A binder for this site on a C_GCAxxG_C_C family protein from Eubacteriales faces a mixed chemical problem. Helices present leucine, isoleucine and aromatic side chains that invite hydrophobic packing, but beside them lie glutamines, charged residues and a polar C-terminal tail, which are costly to bury without hydrogen-bond partners.

The target sequence is: MLKDVAKKYYLNGYNCAEAMLYAGDEYYQLGLDKSIFKVMAGFGGGVNTEDLCGVVSGSVALLGVLFVEKNAYGSEHIKELTKEFIEAFKKTKGSMNCKELKDQYRDEKEKCSCVVESGAAVLEEIIKGFQKTKETTM

The starting binder is a nanobody: QVQLQESGGGLVQPGGSLRLSCAASGSNLVFYARGWYRQAPGKQRELVAAIDIGGDTDYADSVKGRFTISRDNAKNTVYLQMNSLKPEDTAVYYCTARKLATRKLYWGQGTQVTVSS

The predicted pose of the binder on its target:
Amino acid sequence: MLKDVAKKYYLNGYNCAEAMLYAGDEYYQLGLDKSIFKVMAGFGGGVNTEDLCGVVSGSVALLGVLFVEKNAYGSEHIKELTKEFIEAFKKTKGSMNCKELKDQYRDEKEKCSCVVESGAAVLEEIIKGFQKTKETTM
Amino acid sequence: QVQLQESGGGLVQPGGSLRLSCAASGSNLVFYARGWYRQAPGKQRELVAAIDIGGDTDYADSVKGRFTISRDNAKNTVYLQMNSLKPEDTAVYYCTARKLATRKLYWGQGTQVTVSS
């Protein structure tokens, strides 16, 4: 499951934004260039200001990798999928703000791993659900 | 351009087995869901098996328990293992690739499978 891979990276030296993209790369066997992961480094810690949650920014980055061909405006589904993820994540965790999520969910031992797991679970269900509308006609 | 080439078709006796392969060229198909369709003479083309980018599979009821789809992303290839073959499985089998980002569907040229005594 994507959530198990994301937690693995998160607890092994990666911030939550990095963990989301590394997990997507491993789980879906994408073979991403190493330079793409460096882009995520600054998004941890809520952009290092405890603002936008790194699970959110990392998840949106993975959606970009999967659903954008040339650019955002030329990609039919990226906007809808991003909105769907945000709505589902907020329903599940109650916030996108790093400080608020830390206050509610941070564990001394496992840090914010439950937020990472929840975000990865929501993201995998969205990706799976998107594929079923075209892959199953029976 | 995405090009899909099936192989492994042929003539087999009822109860036999075949393994179809579909090699892809022209693009890395990691970002594609893969599948197999078939078309018997006088019938509509039907989905046989599908495998998504996460490895989740789906099968037509008529082949469940007999057919297995798998993918090898390193080889850019999808497989269909067909066991306990019946005359009703006789058809042209087409591999497919559906691009995740656009849902555009690409088709191979097809390979004939004939199950007969």

All structures and binding effects here are computed, so experiments might show something different. Numbering is sequential along each chain, with no antibody scheme, and every substitution is in the binder.

The first step is D52->Q in CDR2, where the aspartate rests against target Q131. Predicted binding is about the same, and the starting design stays. The glutamine keeps that contact and reaches target K128, hydrogen-bonding to its backbone, apparently for no net gain.

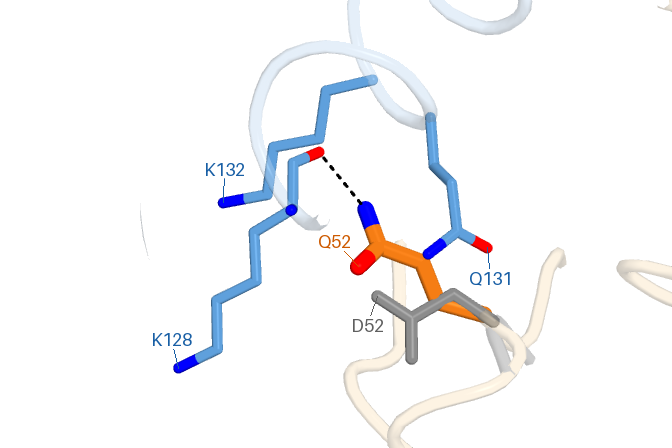
D52->Q beside target K128, Q131 and K132, with the old side chain gray, the new one orange and target residues blue. Each close-up shows one of several predicted models, with close polar atoms joined by dashes; only those that persist from model to model count as bonds in the text.

R98->S in CDR3 replaces an arginine that forms a salt bridge with target E135. The variant is predicted to bind worse. The serine cannot be placed with confidence, but it is probably too short to reach the tail.

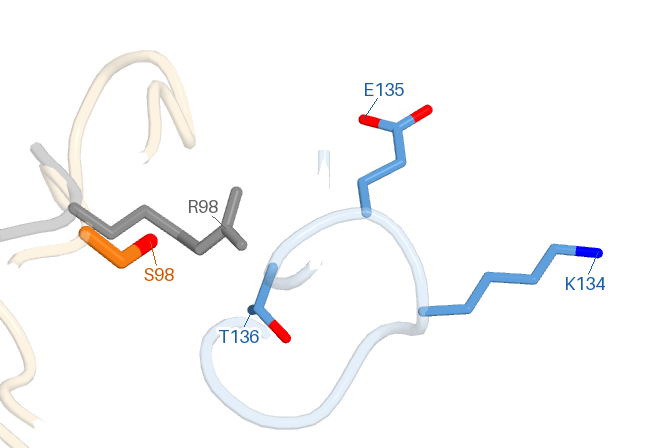
R98->S with target K134, E135 and T136.

A33->H in CDR1 enlarges an alanine that only grazes target Q131. This design is also predicted to bind worse. Histidine makes no closer contact, so its ring may add bulk and polarity without useful packing.

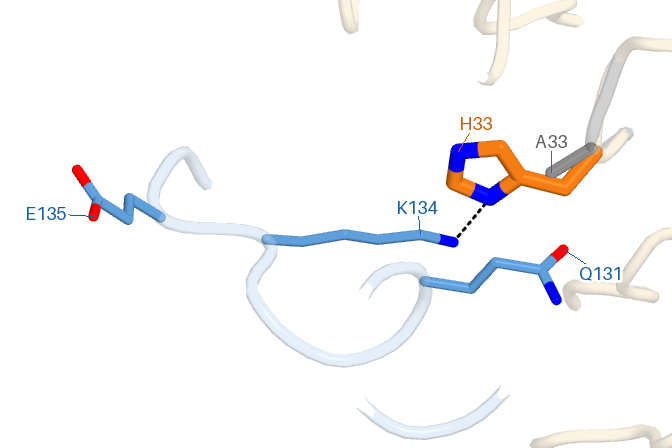
A33->H with target Q131, K134 and E135.

A33->V changes the same alanine at the edge of target Q131. The result is predicted to bind better and becomes the best design so far. Valine sits against Q131, suggesting that a compact, branched hydrophobe fills a space that alanine leaves open and histidine fits poorly.

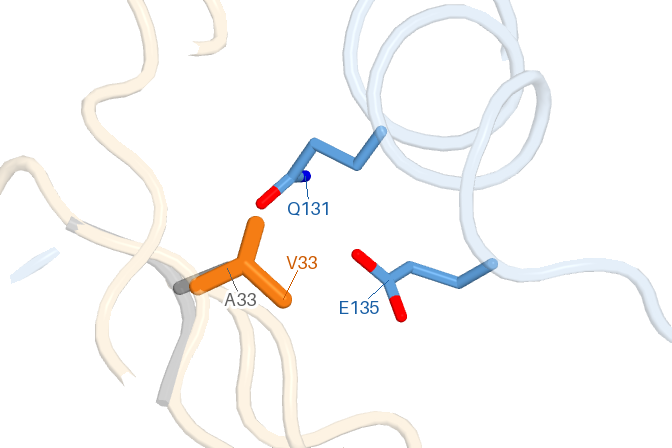
A33->V with target Q131 and E135.

In CDR3, R103->K replaces an arginine that lies against target F130 and hydrogen-bonds to its backbone. With lysine, the nanobody is predicted to bind worse, so arginine stays. Charge and packing survive, which points to the lost hydrogen bond as the cause.

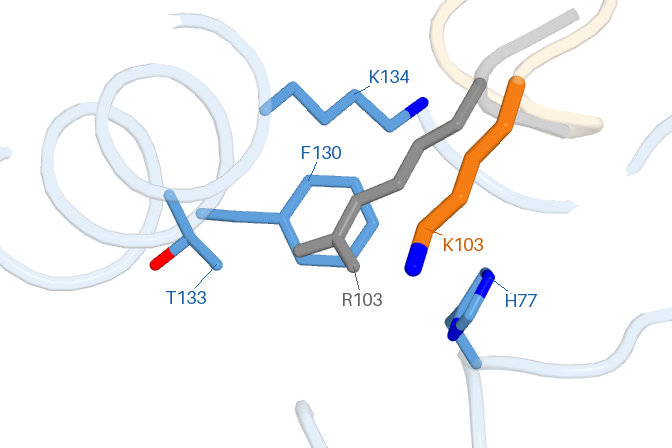
R103->K with target H77, F130, T133 and K134.

F31->R in CDR1 exchanges a ring that touches target L30 and L66 for a charged chain. Predicted to bind better, this becomes the best design so far. Arginine keeps the L30 contact and hydrogen-bonds to the backbone of target V65, plausibly suiting a spot that is only partly hydrophobic. Binder N73 and A101 also gain packing with target Q29 and E69 respectively, while binder D56 loses its packing with target K128.

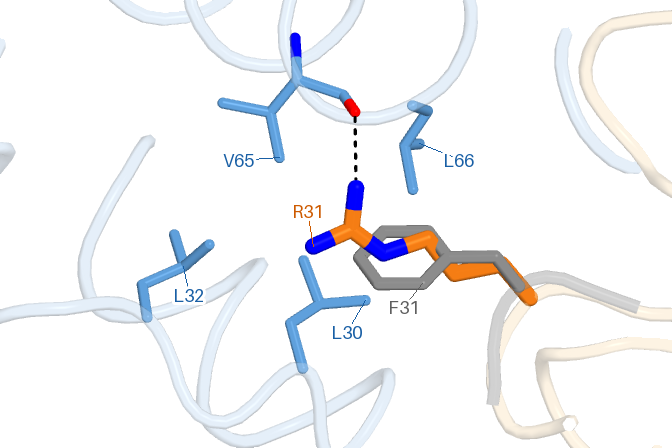
F31->R with target L30, L32, V65 and L66.

The next step combines V30->R in CDR1, I53->L and G54->A in CDR2, and R103->Q in CDR3. Beforehand, V30 touches target L30, G54 grazes target Y27 and Y28, and R103 holds target F130. I53 contacts target Y28, L66, I127 and Q131, with a backbone hydrogen bond to Q131. The combination is predicted to bind better, and all four substitutions join V33 and R31 in the best design so far.

R30 now hydrogen-bonds to the backbone of target Q29. L53 gives up L66 and I127 but adds a backbone hydrogen bond to Q29, A54 settles against both tyrosines, and Q103 preserves the packing and hydrogen bond with F130. The pose shifts, bringing binder framework residue Y37 against target T133 and T137, with a hydrogen bond to the K134 backbone. Binder R31 and N73 lose their packing with target L30 and Q29. The new hold on the tail may contribute, but no single substitution can be credited.

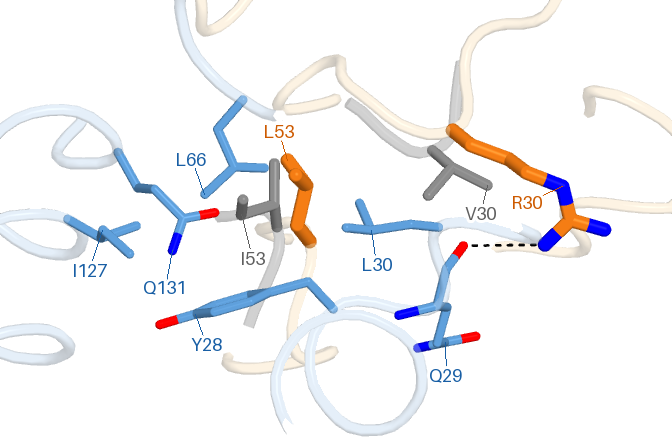
I53->L and V30->R with target Y28, Q29, L30, L66, I127 and Q131.

V33->D puts a charge where valine meets target Q131. The design is predicted to bind far worse. Aspartate hydrogen-bonds to Q131, but the pose moves: binder Y37 trades its tail contacts for target M138, and binder D58 approaches the like charge of target E135. Stripping water from the new carboxylate probably costs more than its bond repays.

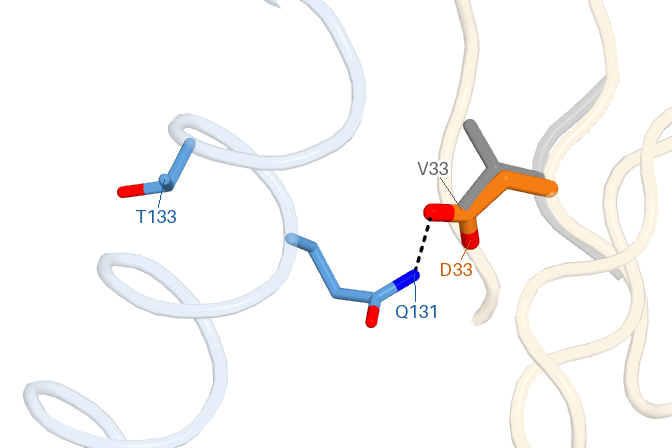
V33->D with target Q131 and T133.

V33->A and D52->R come together with the CDR3 substitutions T102->N and Q103->G. V33 and D52 both touch target Q131, T102 touches target E69, and Q103 holds target F130. This set is predicted to bind far worse. A33 scarcely reaches Q131, G103 has no stable contact, and N102 hydrogen-bonds to E69. R52 keeps Q131 and forms a salt bridge with target E135, but lies against positive target K132. The pose shifts and binder Y37 slides along the tail. Lost packing and repulsion may both matter, though their effects cannot be separated.

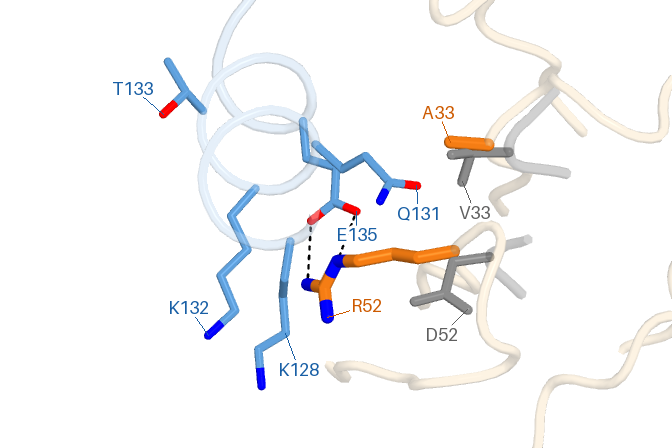
D52->R and V33->A with target K128, Q131, K132, T133 and E135.

Another step introduces aromatics: A50->Y in CDR2, with K99->Y, L100->F and Q103->W in CDR3. A50 touches target T133, K99 pairs with the charge of target E69, L100 nestles among target L66, F67, F130 and Q131, and Q103 bonds to the F130 backbone. The aromatic version is predicted to bind far worse. Y50 meets target E135, Y99 touches E69 without a salt bridge, F100 exchanges F130 for target I127, and W103 packs more widely but loses the hydrogen bond. The combined bulk may drive the accompanying shift in pose, in which binder R30 and Y37 lose their bonds to the target backbone.

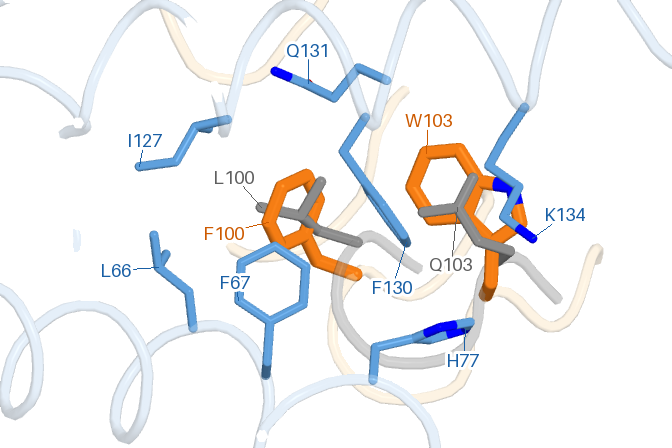
L100->F and Q103->W with target L66, F67, H77, I127, F130, Q131 and K134.

D52->G removes a CDR2 side chain that leans on target Q131. Without it, the nanobody is predicted to bind worse. Glycine hardly reaches Q131, and although binder D56 gains a hydrogen bond there, binder R30, L47 and A50 lose contacts. Reduced packing or a looser loop could be responsible.

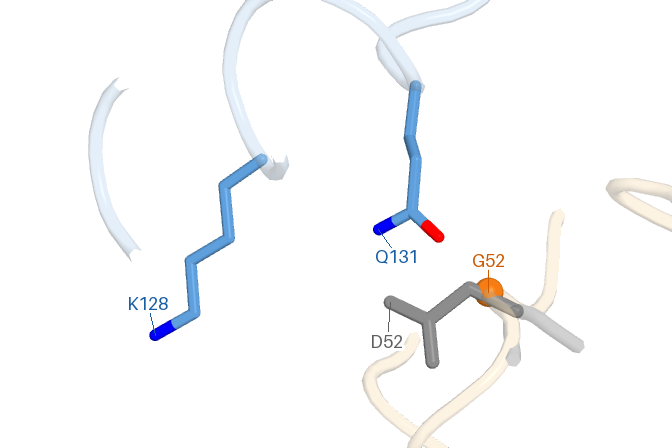
D52->G with target K128 and Q131.

V33->A, now made alone, trims the valine beside target Q131. It is predicted to bind far worse. Alanine only brushes target Q131 and E135, and binder Y37 again slips to target M138, though binder R98 gains a salt bridge with E135. Valine thus seems to support the arrangement of the tail as well as local packing.

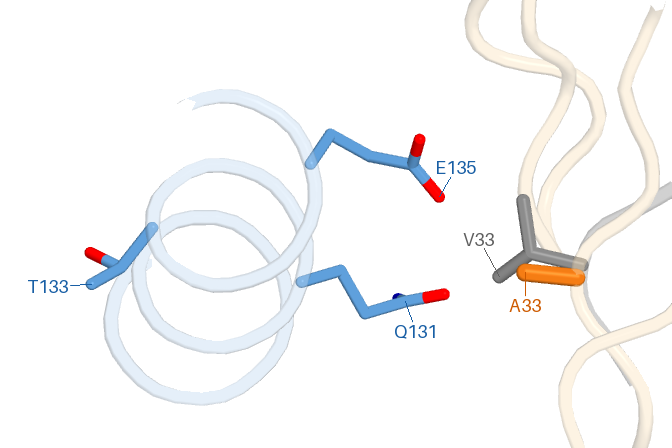
V33->A with target Q131, T133 and E135.

R98->Y replaces an arginine that, in the best design so far, hydrogen-bonds to target T133 and the backbone of F130, Q131 and K132. The tyrosine variant is predicted to bind far worse. Its ring lies against Q131, K132 and T133 without those bonds, and binder Y37 loses its hold, while binder Q103 gains contact with target H77. Arginine probably caps the exposed carbonyls at the helix end in a way tyrosine cannot.

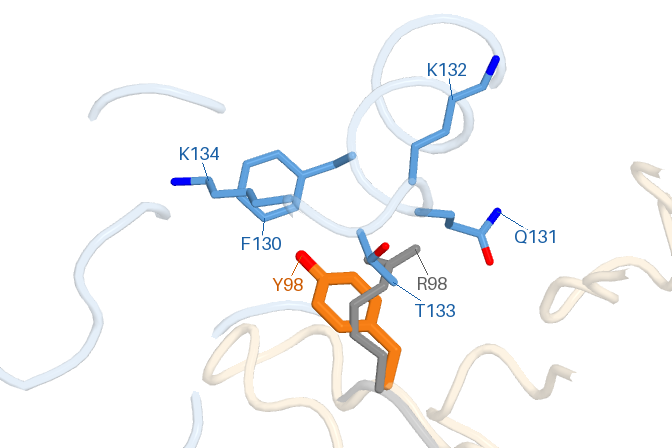
R98->Y with target F130, Q131, K132, T133 and K134.

A54->K lengthens the CDR2 residue resting on target Y27 and Y28. This design is predicted to bind worse. Lysine keeps both contacts and hydrogen-bonds to Y27, but binder D56 loses its salt bridge with target K128, along with an unfavorable approach to target E124. The lost bridge may outweigh the gains.

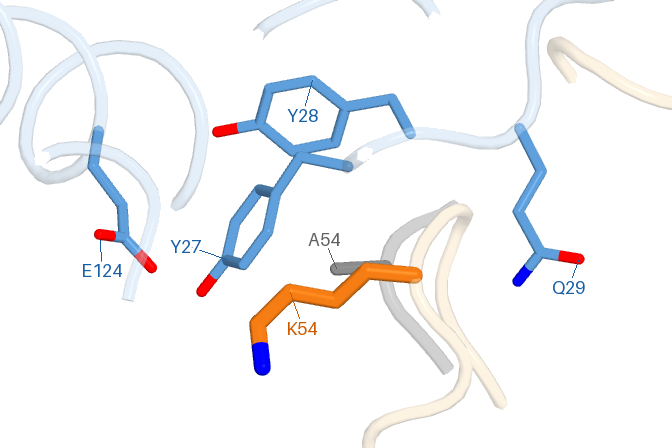
A54->K with target Y27, Y28, Q29 and E124.

R98->N puts a short amide in place of the arginine bonded to the target's helix end. The result is predicted to bind worse. Asparagine finds no lasting contact, and binder Y37 and L47 lose hold of target T137 and E135 respectively. Polarity without reach appears insufficient.

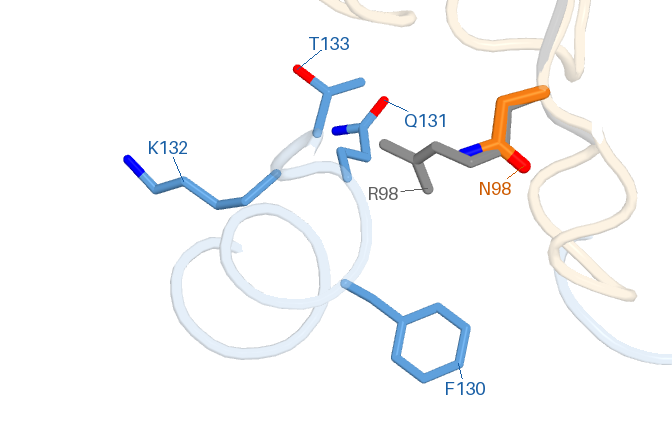
R98->N with target F130, Q131, K132 and T133.

A101->F in CDR3 enlarges an alanine that touches target F67 and E69. With this ring, the nanobody is predicted to bind far worse. Phenylalanine keeps both contacts and adds target V68 and S75, so local contacts do not explain the result. Binder Y37 loses its tail contacts, which may reflect an indirect cost.

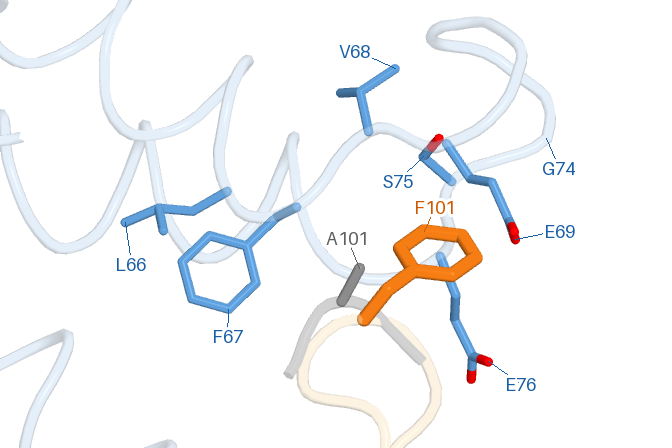
A101->F with target F67, V68, E69, S75 and their neighbors.

The best design overall comes from the seventh step and carries V30->R, F31->R, A33->V, I53->L, G54->A and R103->Q. It is predicted to bind far better than the start, with a confidently modelled interface.

Its sequence is: QVQLQESGGGLVQPGGSLRLSCAASGSNLRRYVRGWYRQAPGKQRELVAAIDLAGDTDYADSVKGRFTISRDNAKNTVYLQMNSLKPEDTAVYYCTARKLATQKLYWGQGTQVTVSS

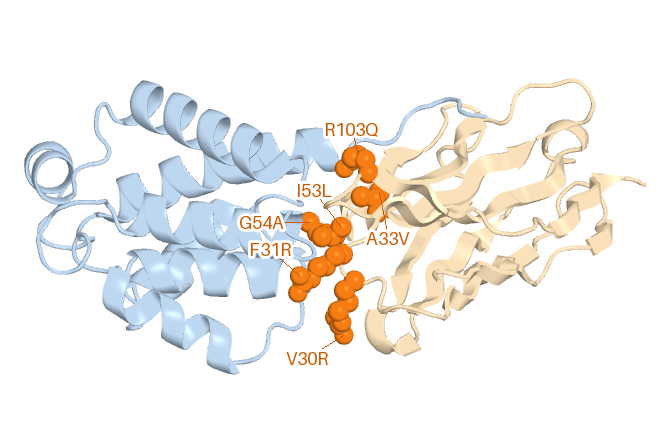
The final complex, with the target pale blue, the binder pale orange and side chains that differ from the start as orange spheres.

The predictions favor a binder that combines modest hydrophobic side chains with hydrogen bonds to the target's backbone. Binder V33, L53 and L100 gather around target Q131, with L100 also covering target L66, F67 and F130. Valine is the best residue tried at position 33, while position 52 accepts aspartate or glutamine. Long hydrogen-bond donors suit the exposed backbone: arginine at binder positions 31 and 98, and arginine or glutamine at 103. Binder D56 and K99 supply salt bridges to target K128 and E69, though neither is tested alone. The framework contributes too, with Y37 and L47 holding the tail, and every variant predicted to bind far worse loses the Y37 contacts with target T133 and K134.

The predictions disfavor alanine, histidine or aspartate at binder position 33, glycine at 52, lysine at 103 and every tested replacement of R98. They also favor keeping alanine at 54 and 101, where the larger side chains tried add local contacts but disturb others.